Fitting a minibinder to a helix of Azospirillum lysozyme

The site on this Azospirillum lysozyme posed a problem of mixed chemistry. It lay mainly along one helix, where nonpolar side chains stood next to a glutamine, a glutamate and an arginine. A partner had to cover the nonpolar surface without depriving those polar groups of water or hydrogen bonds. All structures and binding outcomes described here came from computation, not measurement.

Target sequence: MTTTPSGAAKPRDIHPDALALVRHSEGLYLKAYLCPAGVPTIGYGHTAGVRMGQTINGLQAEVFLRADMAEAAAAVDRLVKVPLTDLQRGALASFVFNLGAGALRDSTLLRLLNQGDYAGAAGQFGRWVFATVDGKKVELEGLKKRRAAEANLFATS

Starting binder sequence: MFTETEEEKLLKLFEEFAEKGEVTANEFTSFINSLDDSDNDLSSISNFEKLRKDFIKFLKKLR

The two are predicted to dock like this:
């Protein structure tokens, strides 16, 4: 076990509005199901190690959510080189939770943000509204609503 | 089956040890599963202190 480098943010201190956004956007499923991309999913959008036929209770769903969002927030901390409010960090953690750290890493959003252009970064969330369905890139209304909510959290700070 | 208060105490326990890097989500969910065979009322202070000791023992067996 190694100690965290000096200046590291608290990895598990995630704004409650960001957690609420993820709970709302993912919904709570106590039995494993296939997401639109065909990935076994349980709880609040938890996918790591999930098998069809798996069940959990509400407490276990919260445990997974807290761990998954902490991992997402840690990725945000590594990629973003400018100061963030707790709300901005939470909004980006929700983005990474849903789309992956690679999506943020490769985004115009991150480039603008790291140049100090917070307003420009806020405007980039709405571009991330596509999913692959049966091998085809499809714009999803649910993703549009989710990105708008994330952008709003990011801009409200 | 846990009450809302019991769930809050268990989440606090998880966050305490996860913040220190001493438990993973999967390890804690396995600990939760071990509790389903328990007849303990976790709302009592003494029962929760016993739970905390049992969790620490659980962690030591993993390590």
């Amino acid at each position: 076990m190694t100690t965290t480098p000096s200046g590291a943010a608290k990895p598990r201190d995630i704004h409650p509005d960001a957690l609420a956004l993820v709970r709302h956007s993912e919904g709570l499923y106590l039995k494993a199901y296939l997401c639109p991309a065909g990935v076994p999913t349980i709880g609040y959008g938890h996918t790591a190690g999930v098998r069809m036929g798996q069940t959990i209770n509400g407490l276990q769903a919260e445990v997974f959510l807290r761990a998954d969002m902490a991992e997402a927030a840690a990725a945000v901390d590594r990629l973003v080189k400018v100061p963030l409010t707790d709300l901005q960090r939470g909004a980006l953690a929700s983005f990474v939770f849903n789309l992956g750290a690679g999506a943020l890493r490769d985004s115009t959003l991150l480039r603008l943000l790291n140049q100090g252009d917070y307003a420009g970064a806020a405007g980039q969330f709405g571009r991330w509204v596509f999913a692959t369905v049966d091998g085809k890139k499809v714009e999803l209304e649910g993703l549009k609503k989710r990105r708008a909510a994330e952008a709003n959290l990011f801009a409200t700070s | 089956m846990f009450t809302e208060t019991e769930e809050e105490k268990l989440l606090k326990l998880f966050e305490e040890f996860a913040e220190k890097g001493e438990v993973t989500a999967n390890e804690f969910t396995s600990f939760i599963n071990s509790l389903d065979d328990s007849d303990n009322d976790l709302s009592s202070i003494s029962n929760f202190e016993k739970l905390r000791k049992d969790f620490i023992k659980f962690l030591k067996k993993l390590r």

The 63-residue minibinder met the site with two of its helices. Helix 1 lay against the target's L59, E62, V63, R66 and A67, reaching P11 in a loop, while helix 2 covered the target's L59, Q60, V63 and F64. Each round made one or two replacements in the working design, meaning the best binder so far, and was judged against it.

Round 1. Following L10->F, the complex showed greatly impaired predicted binding. The binder's L10, in helix 1, had rested against the target's L59. With phenylalanine there, no reliable bound arrangement emerged, so the new contacts could not be read. A broad, rigid ring may have been too large for a space that suited an aliphatic side chain. The replacement was dropped.

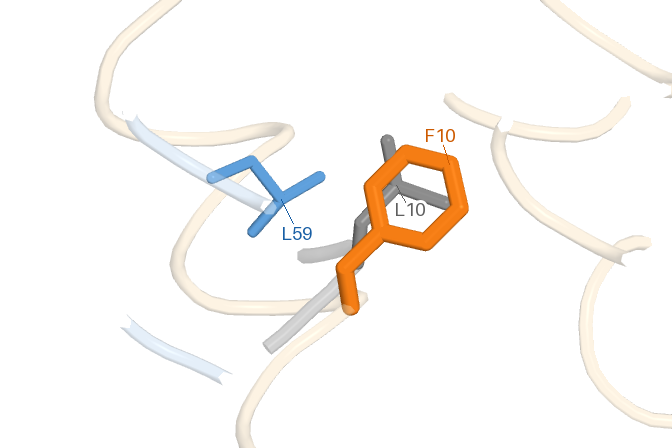
L10->F beside the target's L59, with the old side chain in gray, the new one in orange and target residues in blue. Only one of the repeated predictions is pictured each time, with dashes for its possible hydrogen bonds; the discussion ignores those that don't recur across predictions.

Round 2. The pair T29->V and S34->E, both in helix 2, was predicted to be favorable for binding. Like the threonine before it, the binder's V29 lay against the target's Q60, V63 and F64 and made a backbone hydrogen bond to Q60. Position 34 had no persistent target contact in either form, and the binder's E19 lost its packing against the target's P11. Exchanging a hydroxyl for a methyl plausibly suited the nonpolar V63 and F64, while glutamate may have stabilized the helix. Neither replacement was tested alone, so the credit could not be divided. Both entered the working design.

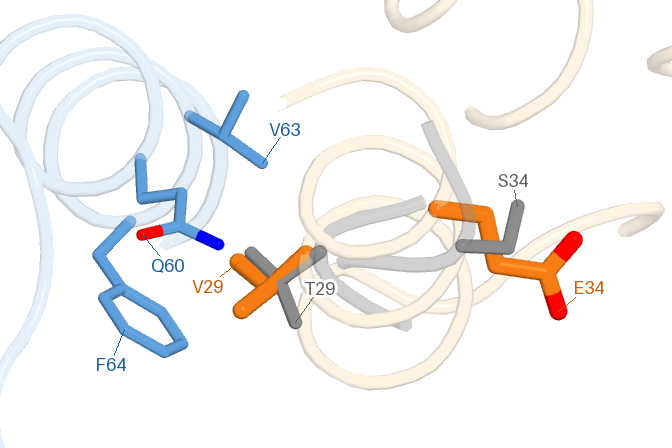
T29->V and S34->E, with the target's Q60, V63 and F64.

Round 3. The F31->A variant had far lower predicted affinity than the working design. Neither side chain at this helix 2 position made lasting contact with the target, so the contacts did not explain the loss. The ring probably belonged to the binder's own core, where removing it would leave a cavity and loosen the binding helices. F31 was retained.

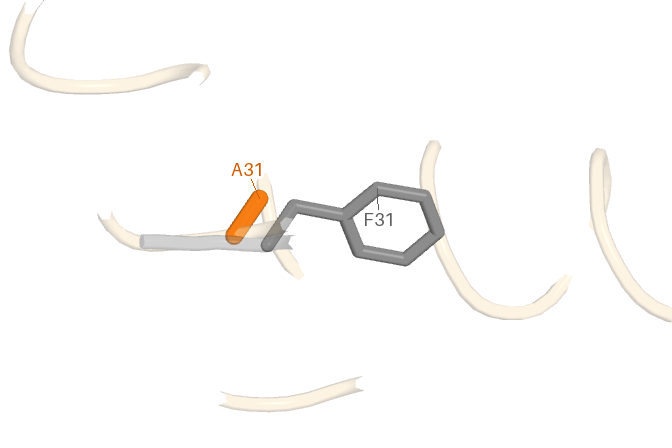
F31->A, with no target residue near enough to be drawn.

Round 4. D36->Q left predicted affinity about as it was. In the binder loop after helix 2, aspartate and glutamine both merely grazed the target's N57. Charge and length apparently mattered little at so marginal a contact, and D36 stayed.

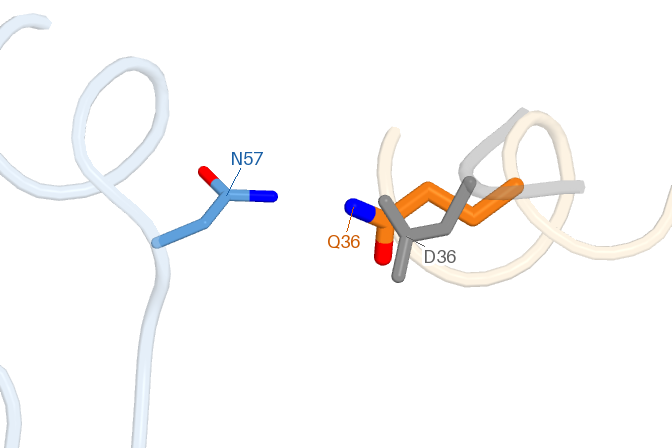
D36->Q near the target's N57.

Round 5. Following L11->V and D36->S, modelled binding was impaired. The binder's L11, in helix 1, had spanned the target's L59, E62 and V63, whereas valine met E62 and R66. Serine lost the faint contact of D36 with the target's N57. The binder's V29 also left the target's V63, although its E15 and E19 gained packing against the target's R66 and P11, respectively. Poorer coverage of the nonpolar L59 and V63 was a plausible cause, but the two replacements were not separated. Neither was kept.

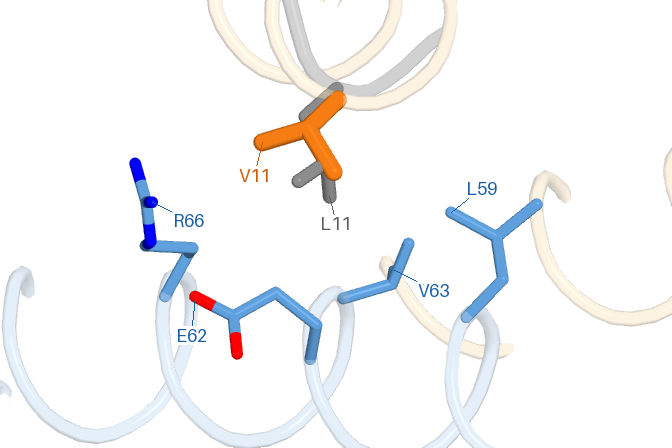
L11->V with the target's L59, E62, V63 and R66.

Round 6. N26->Q was essentially neutral for predicted binding. The binder's N26, in helix 2, only brushed the target's F64, and glutamine did the same. Lengthening the amide by a methylene seemed to bury no useful surface, and N26 remained.

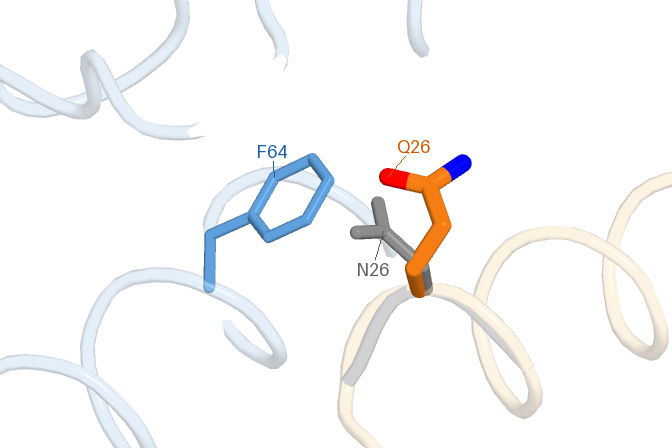
N26->Q near the target's F64.

Round 7. For the L10->I variant, computed affinity was higher than for the working design. Isoleucine kept leucine's contact with the target's L59, while the binder's F2 lost its own contact with that residue. The contacts alone therefore did not account for the gain. Since isoleucine has the same volume as leucine but branches nearer the backbone, it may have fitted more closely, without the bulk of the ring tried in round 1. I10 was carried forward.

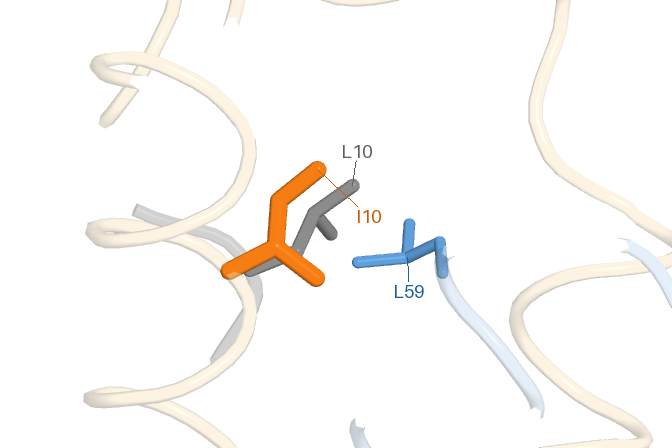
L10->I beside the target's L59.

Round 8. E7->L sharply weakened predicted affinity. The binder's E7, in helix 1, had lain against the target's L59, and the leucine variant could not be placed on the target with confidence. A nonpolar neighbor alone was thus a poor guide to the side chain required. Glutamate can lay its methylenes against a leucine while keeping its carboxylate in water, and that dual character may have mattered here. E7 was retained.

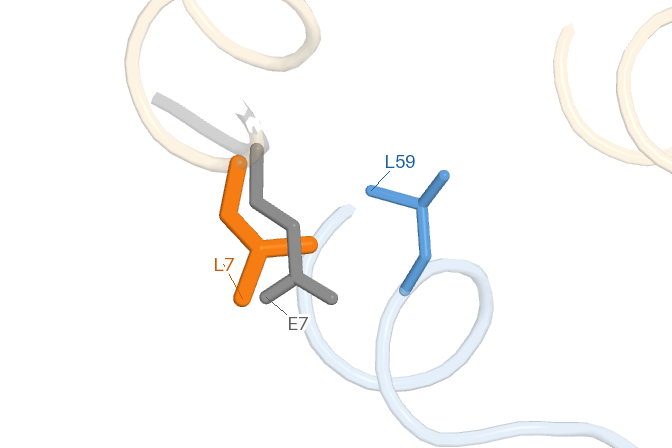
E7->L beside the target's L59.

Round 9. Following N33->S, the complex showed little change in predicted binding. The binder's N33, in helix 2, had formed a hydrogen bond with the target's Q60, and serine formed one too. The glutamine amide can both donate and accept, which probably let it pair with either residue. The working design kept N33.

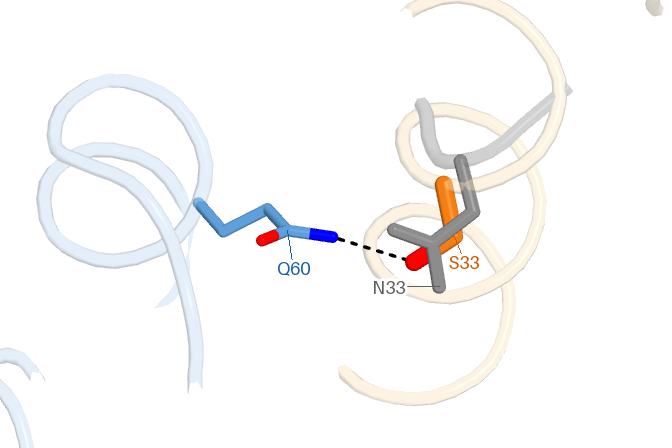
N33->S with the target's Q60.

Round 10. E19->D was computed to be roughly neutral for binding. By now the binder's E19, in helix 1, only skimmed the target's P11. Aspartate instead lay against the target's R12 and formed a salt bridge with it. An exposed ion pair often gains little over the hydration it displaces, which could explain why the new contact brought no clear benefit. It was not adopted.

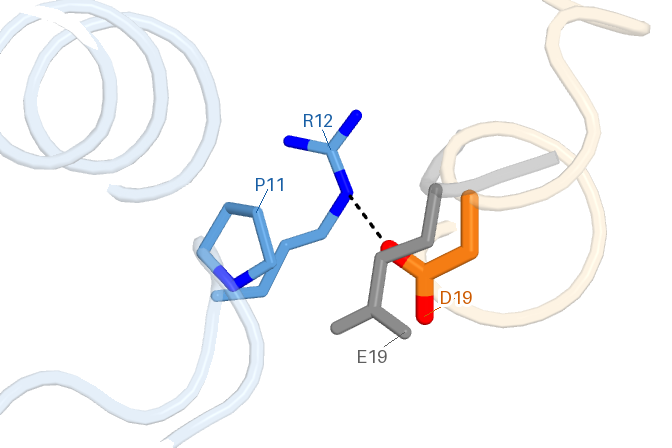
E19->D with the target's P11 and R12.

Round 11. The S44->D variant was similar to the working design in predicted affinity. This binder loop position had no sustained contact with the target as serine or as aspartate. The added charge presumably faced solvent, and S44 stayed.

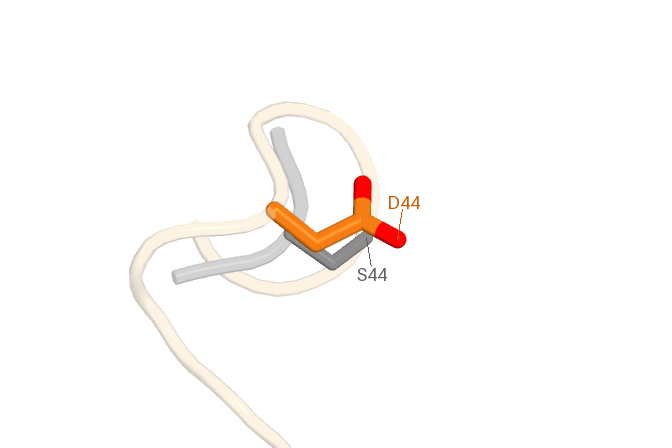
S44->D, with no target residue within drawing range.

Round 12. L11->F weakened modelled affinity by a large margin. The ring kept leucine's contacts with the target's L59, E62 and V63 and added R66. The binder's F2 also regained the target's L59, and its D36 formed a hydrogen bond to the target's N57. These extra contacts did not explain the loss, but the larger side chain may have pushed the helices out of their best fit. Together with the shorter valine of round 5, this suggested a space sized for leucine, which was kept.

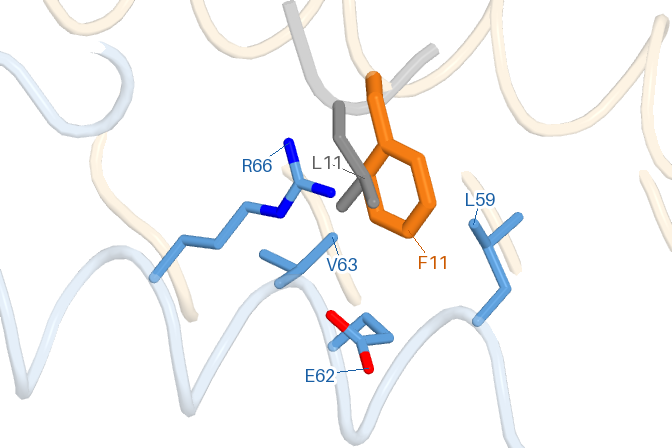
L11->F with the target's L59, E62, V63 and R66.

Round 13. Following F14->L, predicted binding was severely impaired. The binder's F14, in helix 1, had covered the target's V63 and A67, whereas leucine reached only V63. The binder's L11 also lost V63, and the return of its F2 to the target's L59 did not compensate. Alanine's small side chain leaves a shallow space on a helix, and the ring probably filled it as leucine could not. F14 remained.

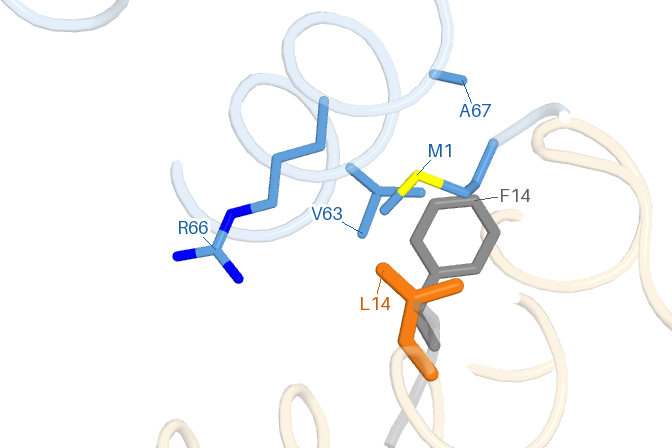
F14->L with the target's V63, R66 and A67.

Round 14. F14->V was predicted to be strongly unfavorable for binding. In place of the ring's contacts with the target's V63 and A67, there was no dependable bound structure to inspect. Valine is shorter still than leucine, so the result agreed with a need for reach and a broad face at this position. The phenylalanine was again retained.

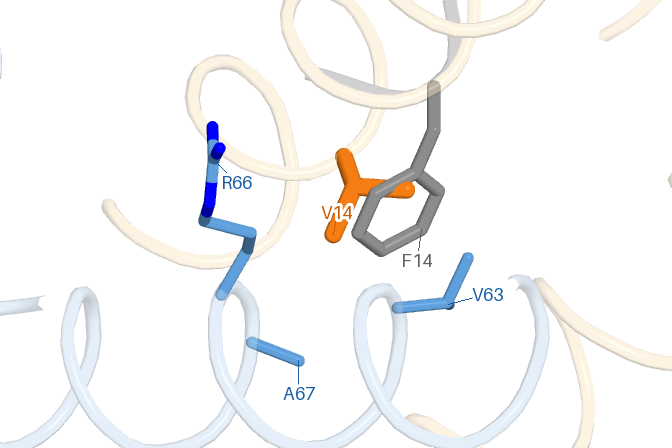
F14->V with the target's V63, R66 and A67.

Round 15. The variant carrying N26->Q and F55->L had about the same computed affinity as the working design. As in round 6, either amide at binder position 26 only grazed the target's F64. Position 55, in helix 3, made no regular target contact with either side chain, and leucine may have preserved enough nonpolar bulk to support the fold. Neither replacement was carried forward.

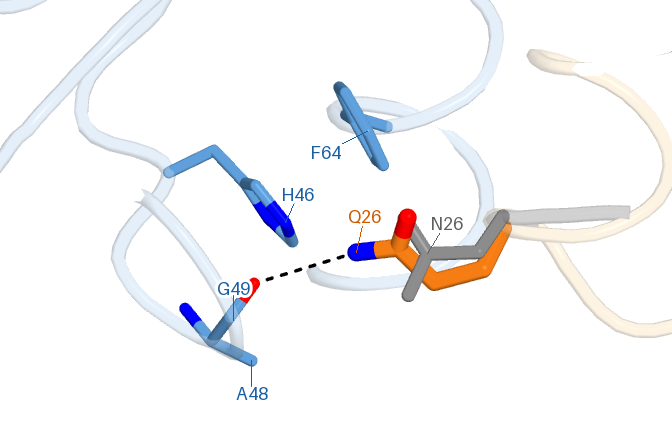
N26->Q with the target's F64 and the nearby H46, A48 and G49.

Round 16. F31->A together with S44->D greatly weakened predicted affinity. Neither position engaged the target consistently, before or after, although the binder's F2 regained the target's L59. Alone, S44->D had been neutral and F31->A very damaging, so the missing ring was the likely cause, presumably through the binder's fold. Both were discarded.

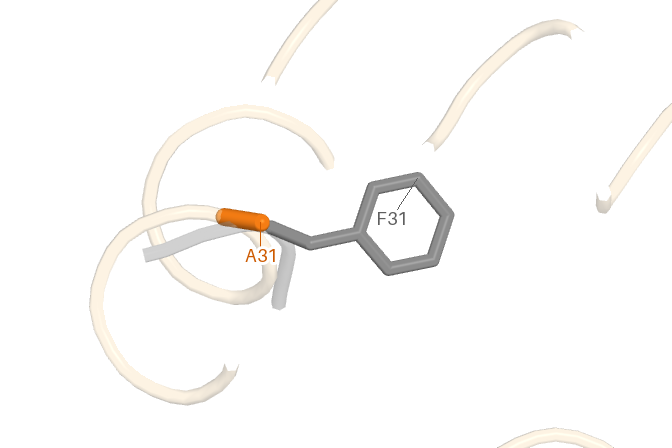
F31->A, with no target residue close enough to appear.

Round 17. Following E15->D, the complex showed impaired binding in the prediction. The binder's E15, in helix 1, had formed a salt bridge with the target's R66. Aspartate preserved the bridge and also lay against the arginine, so no lost contact explained the decline. Its shorter reach may have strained the pairing, or its lower helix propensity may have weakened helix 1. E15 was kept.

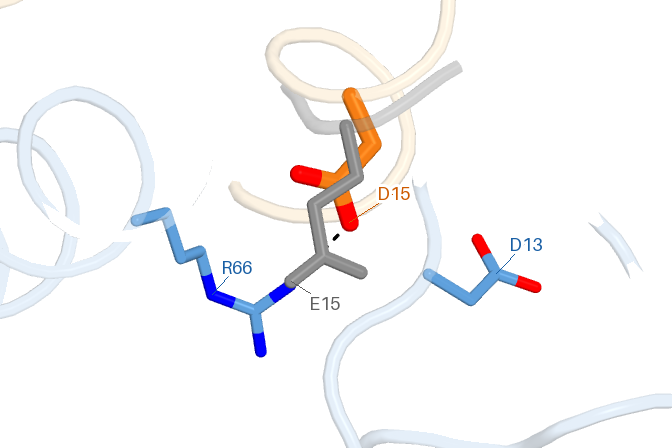
E15->D with the target's D13 and R66.

The best design overall was the working design from round 7, carrying L10->I, T29->V and S34->E. Its interface was modelled with confidence, and its predicted binding was far better than that of the starting binder.

Final binder sequence: MFTETEEEKILKLFEEFAEKGEVTANEFVSFINELDDSDNDLSSISNFEKLRKDFIKFLKKLR

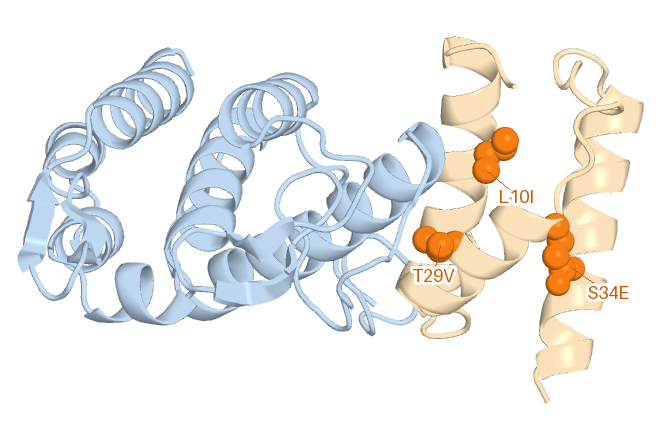
The whole final complex, with the target in pale blue, the binder in pale orange and the side chains that differ from the start as orange spheres.

For this target, the predictions favored closely fitted nonpolar side chains with polar partners around them. On binder helix 1, they favored glutamate at 7 and isoleucine at 10 against the target's L59, leucine at 11 across L59, E62 and V63, and phenylalanine at 14 over V63 and A67. Glutamate was preferred to aspartate at 15 for the target's R66, which in the final model also formed a salt bridge with the binder's E8.

On helix 2, the favored design placed V29, introduced together with E34, against the target's Q60, V63 and F64. The binder's A25, F28 and I32 completed the nonpolar face but were never varied. At position 33, asparagine or serine served as a hydrogen-bonding partner for the target's Q60. The polar exchanges tried at binder positions 19, 26, 36 and 44 made little difference on their own. The predictions argued against leucine at 7, phenylalanine at 10 or 11, smaller aliphatic side chains at 14, and removal of the ring at 31, even though it lay outside the interface.